The target is a HEAT repeat domain-containing protein from Pseudomonadota, possibly a single domain of it.

Target sequence: MYNKFDTCISDFSHESEPGDYWYDCAILESTKILKQFDNNDWDLLLKQLNSKPVFWQKRLVECLDDLHNPYELEIILDLINTDDDDLFITCVDSLRFLNLSSLDNLKKDWLLSKIETLLGKASPPVKRILEGLIVKIN

Starting binder, the first reference: NDDDDDDEEISEEMLKDMIEMFDYLNGLGAEELYSIPVRTPSGNIIKAKNLYLKLKYRLLKYFR

Predicted structure:
């Protein structure tokens, strides 16, 4: 199933803003494929994750919120260490829906510090997203 | 200009409506976002989460 998923999202991984067709149509198929992943598929995804382009990683995070499994949190906590602000914001937006009880105080403080830095230049939608995680962590 | 992407022109009224809907959807909990169905113009049924992501992407592009 991993190769099928990779093929599906690669078509939408060329830019940060994949267009309406992704959100209206293609994300549905991609999410259905993820729901069929076995442990071997997840293991392969995790091995390949950091070699993928930033926009591929963003499409993946957009698919994750519906799985309610430990791989979602693991992937998001890996990717959130990025230097790419758009990917960071994407991860923050998804992270606010997940159970963060396993997150230690050092990681929470790191997240809050980086969020505070980004708030100074945030557009209205970015500010809303960043504030959403602050509320959840505090 | 580099603003000829897939997006249509957005009037001030449309922008206000998009921001209000974004704020509403952003305020929902996970159960509501993942379970509330929405029909797209293409006829597909998506979750409210996917409508949220679409509004988010459009607003992020607008404020870039």
């Amino acid at each position: 199933m991993y190769n099928k998923f990779d093929t599906c999202i690669s078509d939408f991984s060329h830019e940060s803003e994949p267009g309406d067709y992704w959100y209206d149509c293609a994300i549905l198929e991609s999410t259905k494929i993820l729901k069929q992943f076995d442990n071997n598929d997840w293991d392969l995804l995790l091995k390949q994750l950091n070699s993928k382009p930033v926009f591929w990683q963003k499409r993946l995070v957009e698919c994750l919120d519906d799985l309610h499994n430990p791989y979602e949190l693991e992937i998001i906590l890996d990717l959130i260490n990025t230097d790419d602000d758009d990917l960071f914001i994407t991860c923050v937006d998804s992270l606010r829906f997940l159970n963060l009880s396993s997150l230690d105080n050092l990681k929470k403080d790191w997240l809050l510090s980086k969020i505070e830095t980004l708030l100074g230049k945030a557009s209205p939608p970015v500010k809303r997203i960043l504030e959403g995680l602050i509320v959840k962590i505090n | 200009n580099d603003d000829d992407d897939d997006d249509e022109e957005i009037s001030e009224e449309m922008l206000k409506d998009m921001i209000e809907m974004f704020d509403y959807l952003n305020g929902l909990g996970a159960e509501e976002l993942y379970s509330i169905p929405v029909r797209t113009p293409s006829g597909n049924i998506i979750k409210a989460k996917n409508l949220y992501l679409k509004l988010k992407y459009r607003l992020l592009k607008y404020f870039r």

Every complex here is a computed model, and every binding outcome is a prediction made from such models, not a measurement.

### Step 1: F22G/A30Y/L60I

On binder helix 1, F22 packs against the target's P125, R128 and I129. A30, on helix 2, rests on the target's F97, and L60, on helix 3, on its P125. Following F22G/A30Y/L60I, the target is predicted to be bound far worse than by the reference, which stays as it is. G22 only grazes R128, while Y30 keeps F97 and I60 keeps P125 and adds V126. The likeliest weakness is the missing side chain at 22, though the three substitutions are not separated.

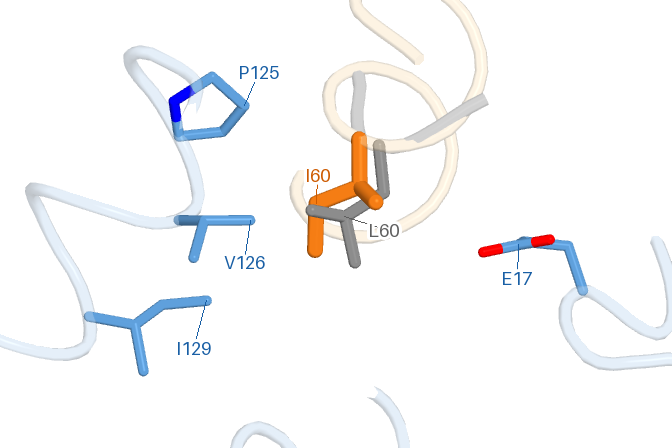
L60I, with the old side chain in gray, the new one in orange and the target's E17, P125, V126 and I129 in blue. These views use one predicted model apiece and draw its polar contacts as dashes; a bond that most other predictions lack is treated as absent in the text.

### Step 2: R58A/L59F/K61R

All three residues sit on binder helix 3. R58 forms a salt bridge with the target's D20, L59 packs on P125, and K61 lies along E17. As far as binding the target goes, R58A/L59F/K61R is predicted to be strongly detrimental, and the reference stands. F59 still packs on P125 and R61 gains a salt bridge with E17, but A58 has no lasting contact. Losing the positive charge that faces D20 probably contributes; L59F cannot be cleared of blame.

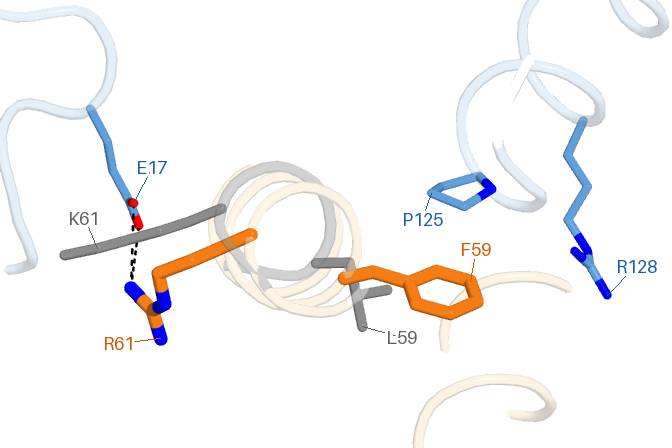
L59F and K61R beside the target's E17, P125 and R128.

### Step 3: N26F/N44F/K56M

N26, on binder helix 1, packs on the target's R128 and makes a hydrogen bond to R96 through its own backbone. N44, on strand 2, just brushes D24 and C25. K56, on helix 3, pairs with D93 and packs on I129. The N26F/N44F/K56M variant is predicted to lose a great deal of affinity for the target, so the reference is kept. The model finds no dependable placement for this variant, so its new contacts cannot be read. Removing the charge opposite D93 may matter, but nothing here isolates it.

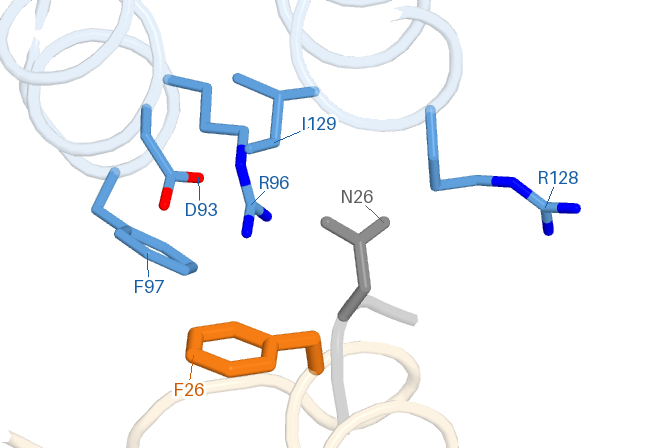
N26F, with the variant laid onto the earlier design's pose, near the target's D93, R96, F97, R128 and I129.

### Step 4: L33V/R58E/F63N

L33, on binder helix 2, packs on the target's F97. On helix 3, R58 pairs with D20, and F63 covers S123, P124 and P125. Following L33V/R58E/F63N, the target is predicted to be bound far worse than by the reference, which does not change. V33 still meets F97, and N63 keeps S123 and P125 but loses P124. E58 now sets a negative charge near D20, and that repulsion is a plausible main cause, with the smaller, polar N63 a possible second.

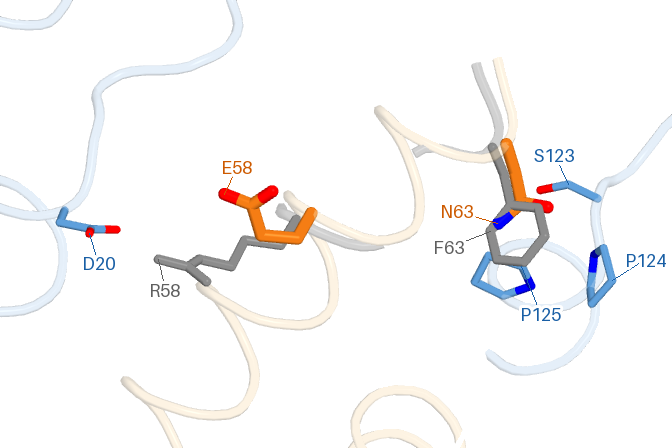
F63N and R58E beside the target's D20, S123, P124 and P125.

### Step 5: N26Y/Y34S/L53Y

N26 has the contacts with R96 and R128 described in step 3. Y34, on binder helix 2, packs on the target's D65 and hydrogen-bonds to its backbone; L53, on helix 3, packs on Y23 and E62. As far as binding the target goes, N26Y/Y34S/L53Y is predicted to be neutral, and the reference carries on. Y26 spreads over R96, R128 and I129, S34 hydrogen-bonds to D66, and Y53 keeps Y23 and bonds to D65. The wider aromatic contact at 26 may offset hydrogen bonds lost at the binder's K49 and Y52.

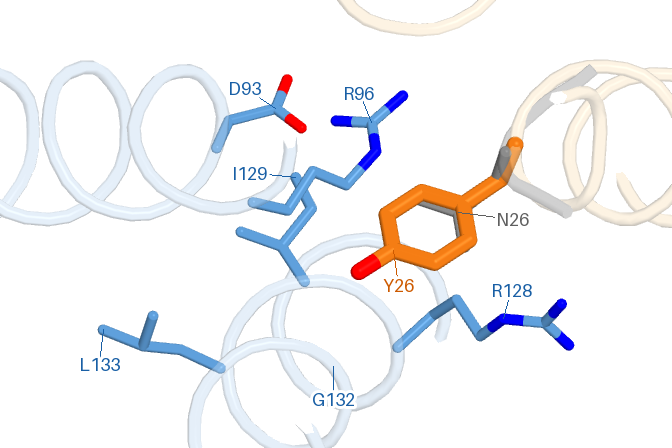
N26Y among the target's D93, R96, R128, I129, G132 and L133.

### Step 6: L28W/L60R/R64Y

L28, in a binder loop, only touches the edge of the target's F97. L60 packs on P125, and R64, in the loop at the chain's end, forms a salt bridge with E17. The L28W/L60R/R64Y variant is predicted to lose a great deal of affinity for the target; the reference remains. No trustworthy pose emerges, so the contacts do not explain the loss. A charge at 60, where the reference has a greasy side chain against a proline, is one suspect.

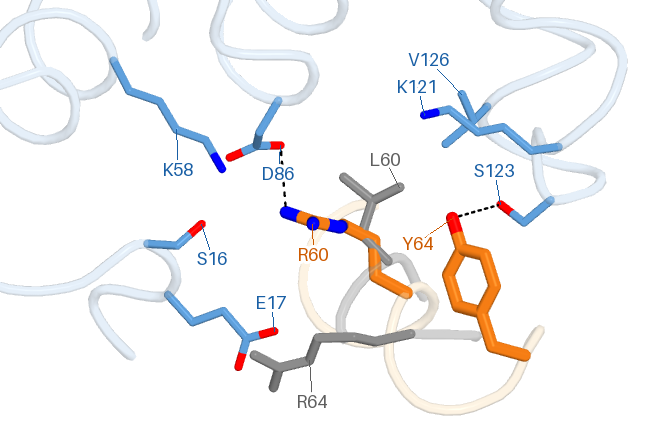
L60R and R64Y near the target's S16, E17, K58, D86, K121, S123 and V126.

### Step 7: L33E/Y34M/L53I

On binder helix 2, L33 packs on the target's F97 and Y34 engages D65. On helix 3, L53 packs on Y23 and E62. Following L33E/Y34M/L53I, the target is predicted to be bound worse than by the reference, which is retained. E33 has no steady partner, M34 turns to F97, and I53 keeps only Y23. A charged side chain is a poor match for aromatic F97, which probably hurts, though the other two substitutions may add to it.

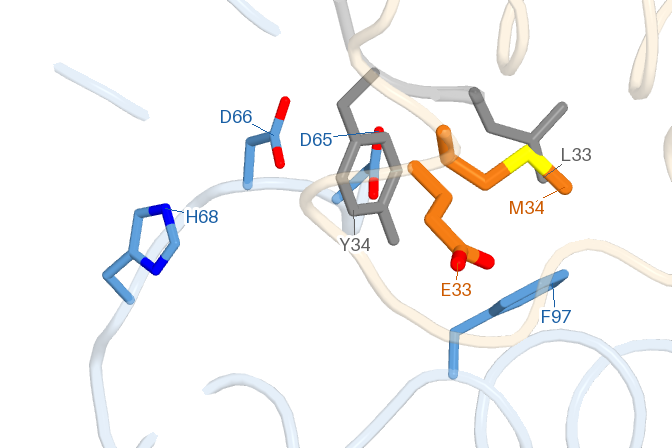
Y34M and L33E near the target's D65, D66, H68 and F97.

### Step 8: D6R/N26G/L60D

D6, in a binder loop, has no steady contact with the target. N26 packs on the target's R128 and bonds to R96 through its backbone, and L60 packs on P125. As far as binding the target goes, D6R/N26G/L60D is predicted to be detrimental, so the reference holds. R6 still touches nothing steadily. G26 keeps the backbone hydrogen bond but not the packing, and D60 bonds to S123 while lying close to D86. That like charge, in place of a greasy contact, is a likely cost.

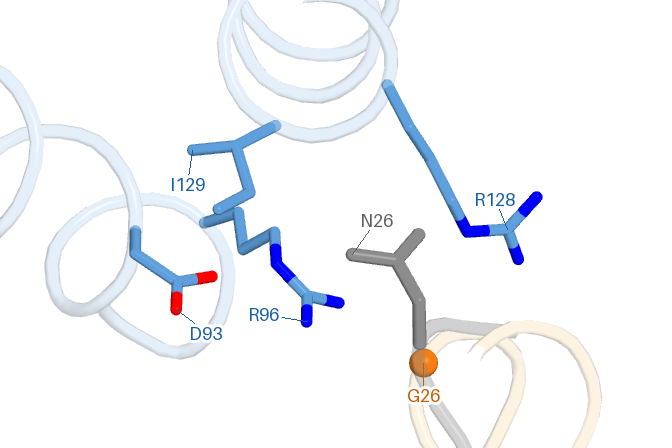
N26G near the target's D93, R96, R128 and I129.

### Step 9: D23Q/L53K/K56R

D23, on binder helix 1, forms a salt bridge with the target's R128. On helix 3, L53 packs on Y23 and E62, and K56 pairs with D93 and packs on I129. The D23Q/L53K/K56R variant is predicted to keep the affinity of the reference, which is not replaced. Q23 reaches R128 only through a backbone hydrogen bond, K53 packs on Y23 and bonds to E62's backbone, and R56 repeats both contacts of K56. Keeping the positive charge at 56 likely helps to hold the level.

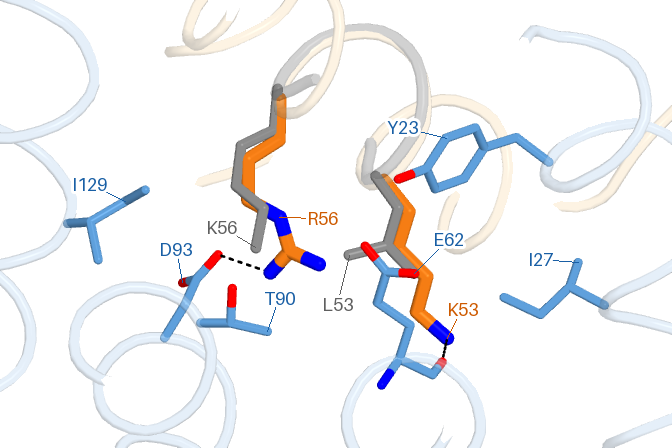
L53K and K56R near the target's Y23, I27, E62, T90, D93 and I129.

### Step 10: Y34L/N50R/F63L

Y34 packs on the target's D65 and bonds to its backbone. N50, on binder helix 3, grazes Y23, I27 and L28, while F63 covers S123, P124 and P125. Following Y34L/N50R/F63L, the target is predicted to be bound worse than by the reference, which stays in place. L34 packs on D65, D66 and F97, and R50 gains Y23 and I27, but L63 holds only P125. The lost aromatic ring at 63 may outweigh the new contacts.

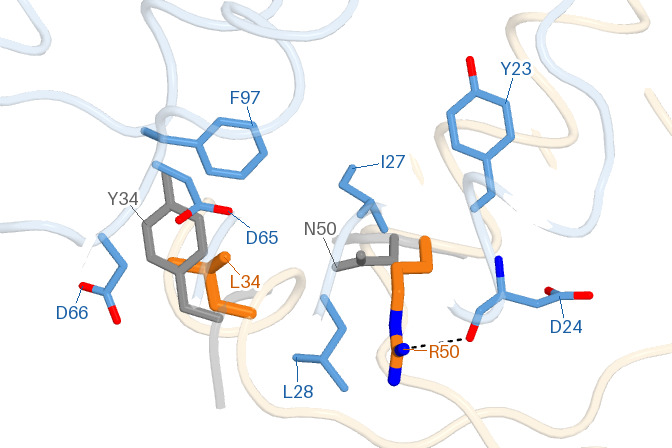
Y34L and N50R near the target's Y23, D24, I27, L28, D65, D66 and F97.

### Step 11: N44R/R58K/F63Y

N44, on binder strand 2, brushes the target's D24 and C25; R58 pairs with D20; F63 packs on S123, P124 and P125. As far as binding the target goes, N44R/R58K/F63Y is predicted to be neutral, leaving the reference unchanged. R44 packs on C25 and L28, K58 keeps the salt bridge with D20, and Y63 keeps all three of F63's contacts. The conserved charge and the conserved ring fit the unchanged outcome.

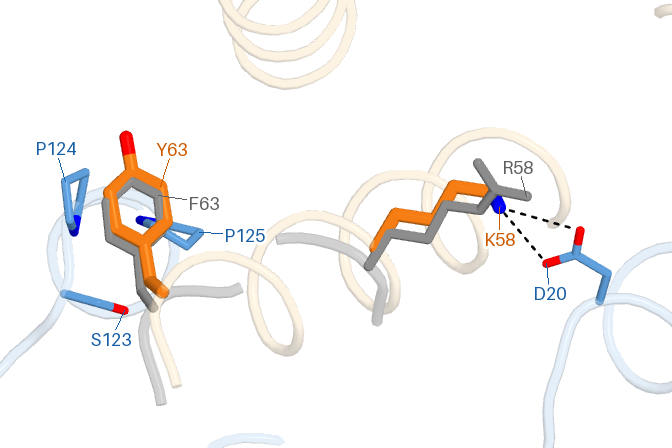
F63Y and R58K near the target's D20, S123, P124 and P125.

### Step 12: S11T/Y24I/A30R

S11, in a binder loop, and Y24, on helix 1, have no steady contact with the target. A30 packs on F97. The S11T/Y24I/A30R variant is predicted to keep the affinity of the reference, which goes forward as before. T11 and I24 remain without contacts. R30 packs on H68 and F97, bonds to the backbone of D65 and forms a salt bridge with E72. Why so many added contacts bring no predicted gain is not clear from the model.

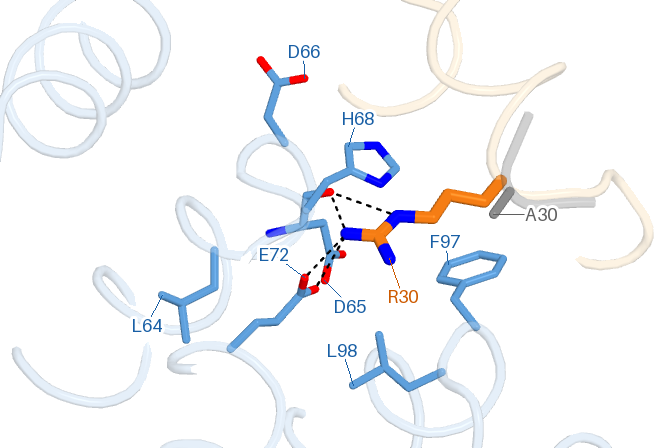
A30R among the target's L64, D65, D66, H68, E72, F97 and L98.

### Step 13: I45T/K47E/L59M

On binder strand 2, I45 grazes the target's L28, and K47 forms a salt bridge with D66 despite lying near K35. L59 packs on P125. Following I45T/K47E/L59M, the target is predicted to be bound worse than by the reference, which is kept. T45 and M59 hold their old contacts, but E47 has no steady one. The lost salt bridge is the clearest change, since a negative side chain cannot pair with D66.

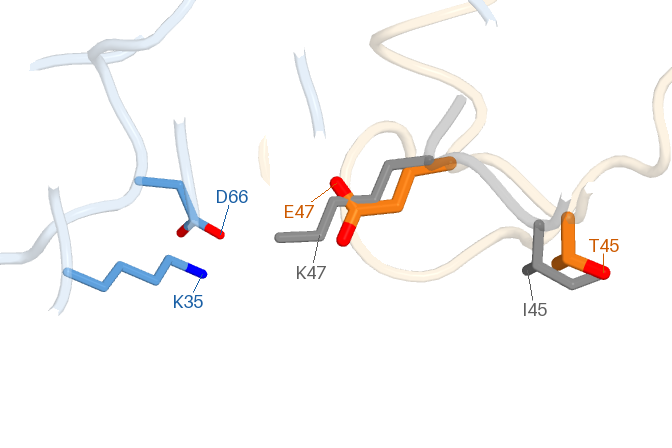
K47E and I45T near the target's K35 and D66.

### Step 14: D23W/G29Y/K56W

D23 pairs with the target's R128, and K56 with D93. G29, in a binder loop, lightly touches F97. As far as binding the target goes, D23W/G29Y/K56W is predicted to be strongly detrimental, and the reference persists. The modelled complex is too uncertain to give contacts for any of the three new residues. Two charged partners are replaced by bulky, uncharged rings, which may be part of the trouble.

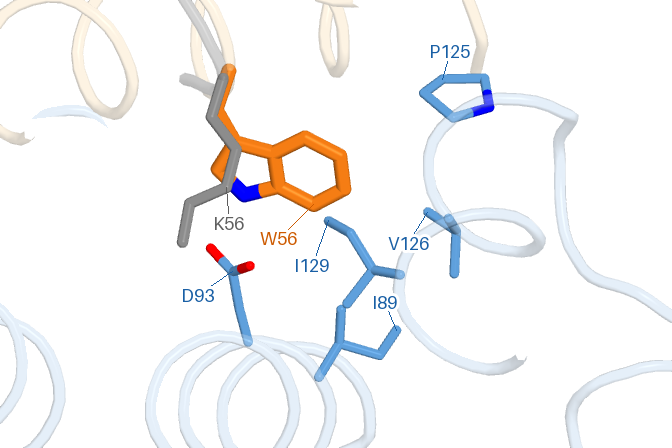
K56W near the target's I89, D93, P125, V126 and I129.

### Step 15: N26F/Y34N/Y57R

N26 and Y34 have their earlier contacts with the target's R96 and R128, and with D65. Y57, on binder helix 3, packs on E17, G19 and Y23 and hydrogen-bonds to D20. The N26F/Y34N/Y57R variant is predicted to gain affinity for the target, and it becomes the new reference. F26 packs on R96, R128, I129 and G132; N34 packs on D66; R57 forms a salt bridge with D86 and bonds to S16, though it lies near R59. A positive charge among acidic residues probably helps, but the shares are unknown.

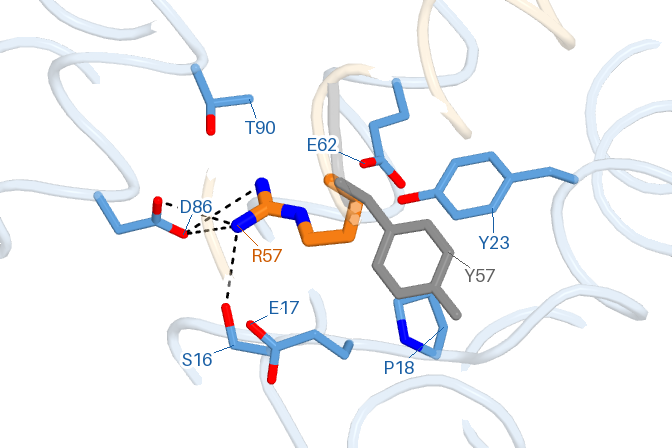
Y57R among the target's S16, E17, P18, Y23, E62, D86 and T90.

### Step 16: I19M/N50D/F63Y

In the new reference, I19, on binder helix 1, has no steady contact, N50 grazes the target's Y23, I27 and L28, and F63 packs on S123, P124 and P125. Following I19M/N50D/F63Y, the target is predicted to be bound better than by the reference, so this variant takes its place. M19 now packs on P124, D50 packs on I27, and Y63 holds the same three residues as F63. The extra greasy contact from M19 is one plausible source of the gain.

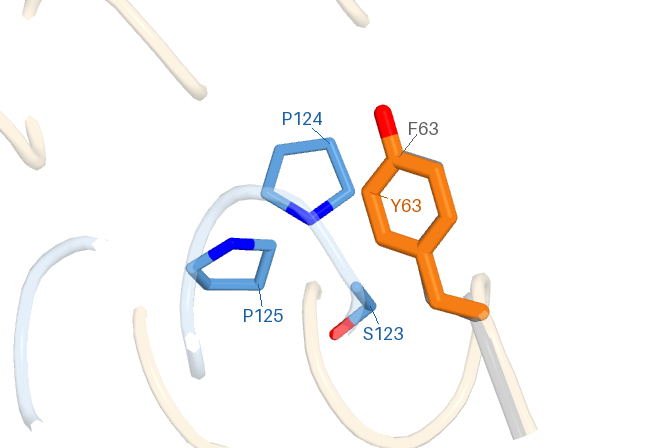
F63Y near the target's S123, P124 and P125.

### Step 17: F22L/I45H/I46M

F22 packs on the target's P125, R128 and I129. On binder strand 2, I45 grazes L28 while I46 packs on D24 and L28. As far as binding the target goes, F22L/I45H/I46M is predicted to be strongly detrimental, and the reference from step 16 stays. The whole pose shifts. L22 loses I129, and neither H45 nor M46 keeps a steady contact. The smaller side chain at 22 may loosen the fit, but the strand substitutions could equally be responsible.

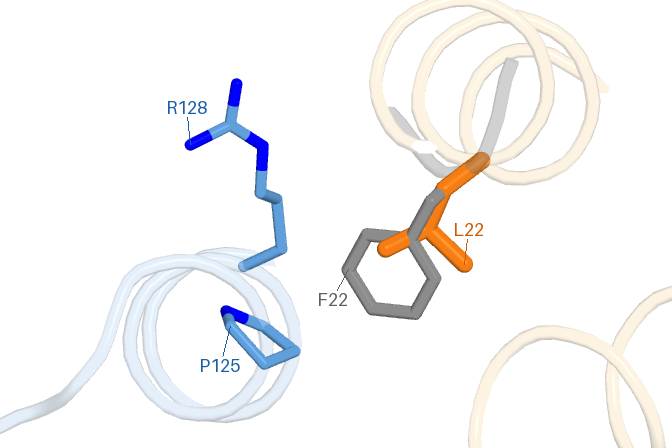
F22L, with the old binder laid onto the new pose, near the target's P125 and R128.

### Step 18: D50N/R57K/L60I

D50 packs on the target's I27. R57 pairs with E17 and D86, bonds to S16 and packs on Y23, and L60 packs on P125. The D50N/R57K/L60I variant is predicted to keep the affinity of the reference, which is not displaced. N50 bonds to the backbone of Y23, K57 pairs with D20 and packs on E17 and Y23, and I60 packs on P125 and V126. Each contact is replaced by one of similar character, which fits the result.

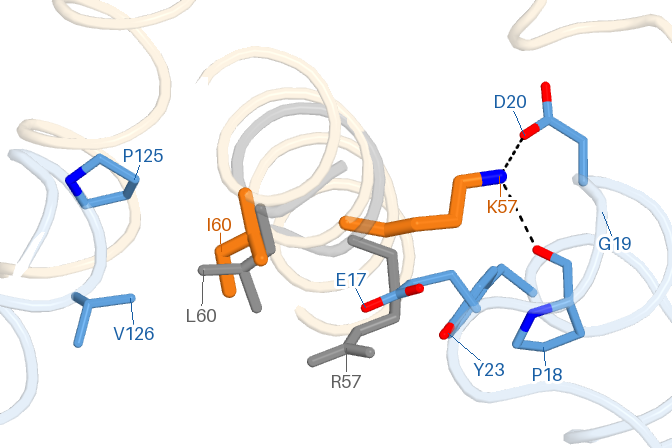
R57K and L60I near the target's E17, P18, G19, D20, Y23, P125 and V126.

### Step 19: D23V/L28M/K54F

D23 pairs with the target's R128, and L28 barely meets F97. K54, on binder helix 3, forms a salt bridge with D24 and packs on D20 and Y23. Following D23V/L28M/K54F, the target is predicted to be bound far worse than by the reference, which therefore stands. The pose moves; V23 packs on R128, but M28 and F54 have no steady contact. Losing both charged pairs is a reasonable explanation, without showing which matters more.

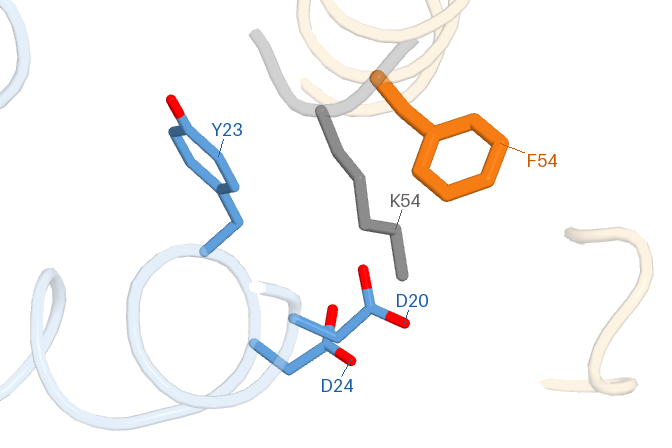
K54F near the target's D20, Y23 and D24.

### The final design

The last reference, from step 16, is the best design. It carries I19M, N26F, Y34N, N50D, Y57R and F63Y, and is predicted to bind far better than the starting binder.

Final sequence: NDDDDDDEEISEEMLKDMMEMFDYLFGLGAEELNSIPVRTPSGNIIKAKDLYLKLKRRLLKYYR

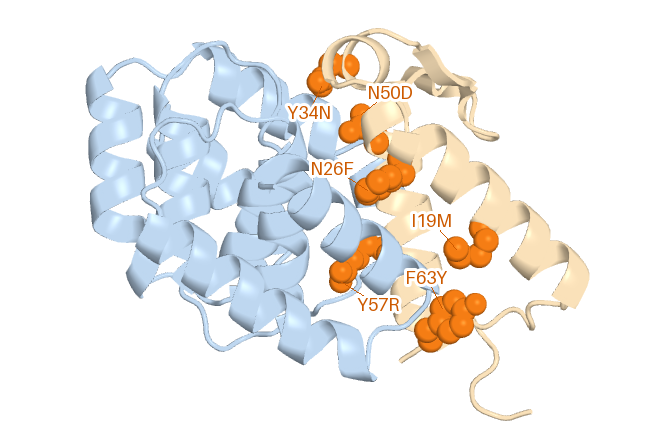
The whole final complex, with the target in pale blue, the binder in pale orange and the side chains that differ from the start as orange spheres.

### What this target wants from a binder

The predictions favor a positively charged binder helix 3 against the target's acidic patch. Position 58 should stay arginine or lysine, opposite D20; alanine and glutamate both appear in much weaker variants. Position 56 tolerates arginine for lysine, facing D93, while the variants with methionine or tryptophan there give no dependable pose. Lysine at 54 and 47, and arginine or lysine at 57, suit the same acidic surroundings, though each was tested only in company.

Around the target's P124, P125 and I129, the predictions favor greasy and aromatic side chains. Position 63 wants a ring, phenylalanine or tyrosine. Position 22 is best left as phenylalanine, and position 60 as leucine or isoleucine, without charge. Position 33 should stay greasy against F97.

Position 26 can take an aromatic residue, but phenylalanine there appears in both a failed and an improved variant, so its partners matter. Position 34 fares better with small polar residues than with leucine or methionine. Position 53 is forgiving, and at 23 glutamine passes where valine and tryptophan sit in much weaker variants.

What to avoid is negative charge near D20, D66 or D86, and bulky uncharged replacements for residues that form salt bridges. Because the substitutions came in threes, these are leanings, not proven rules.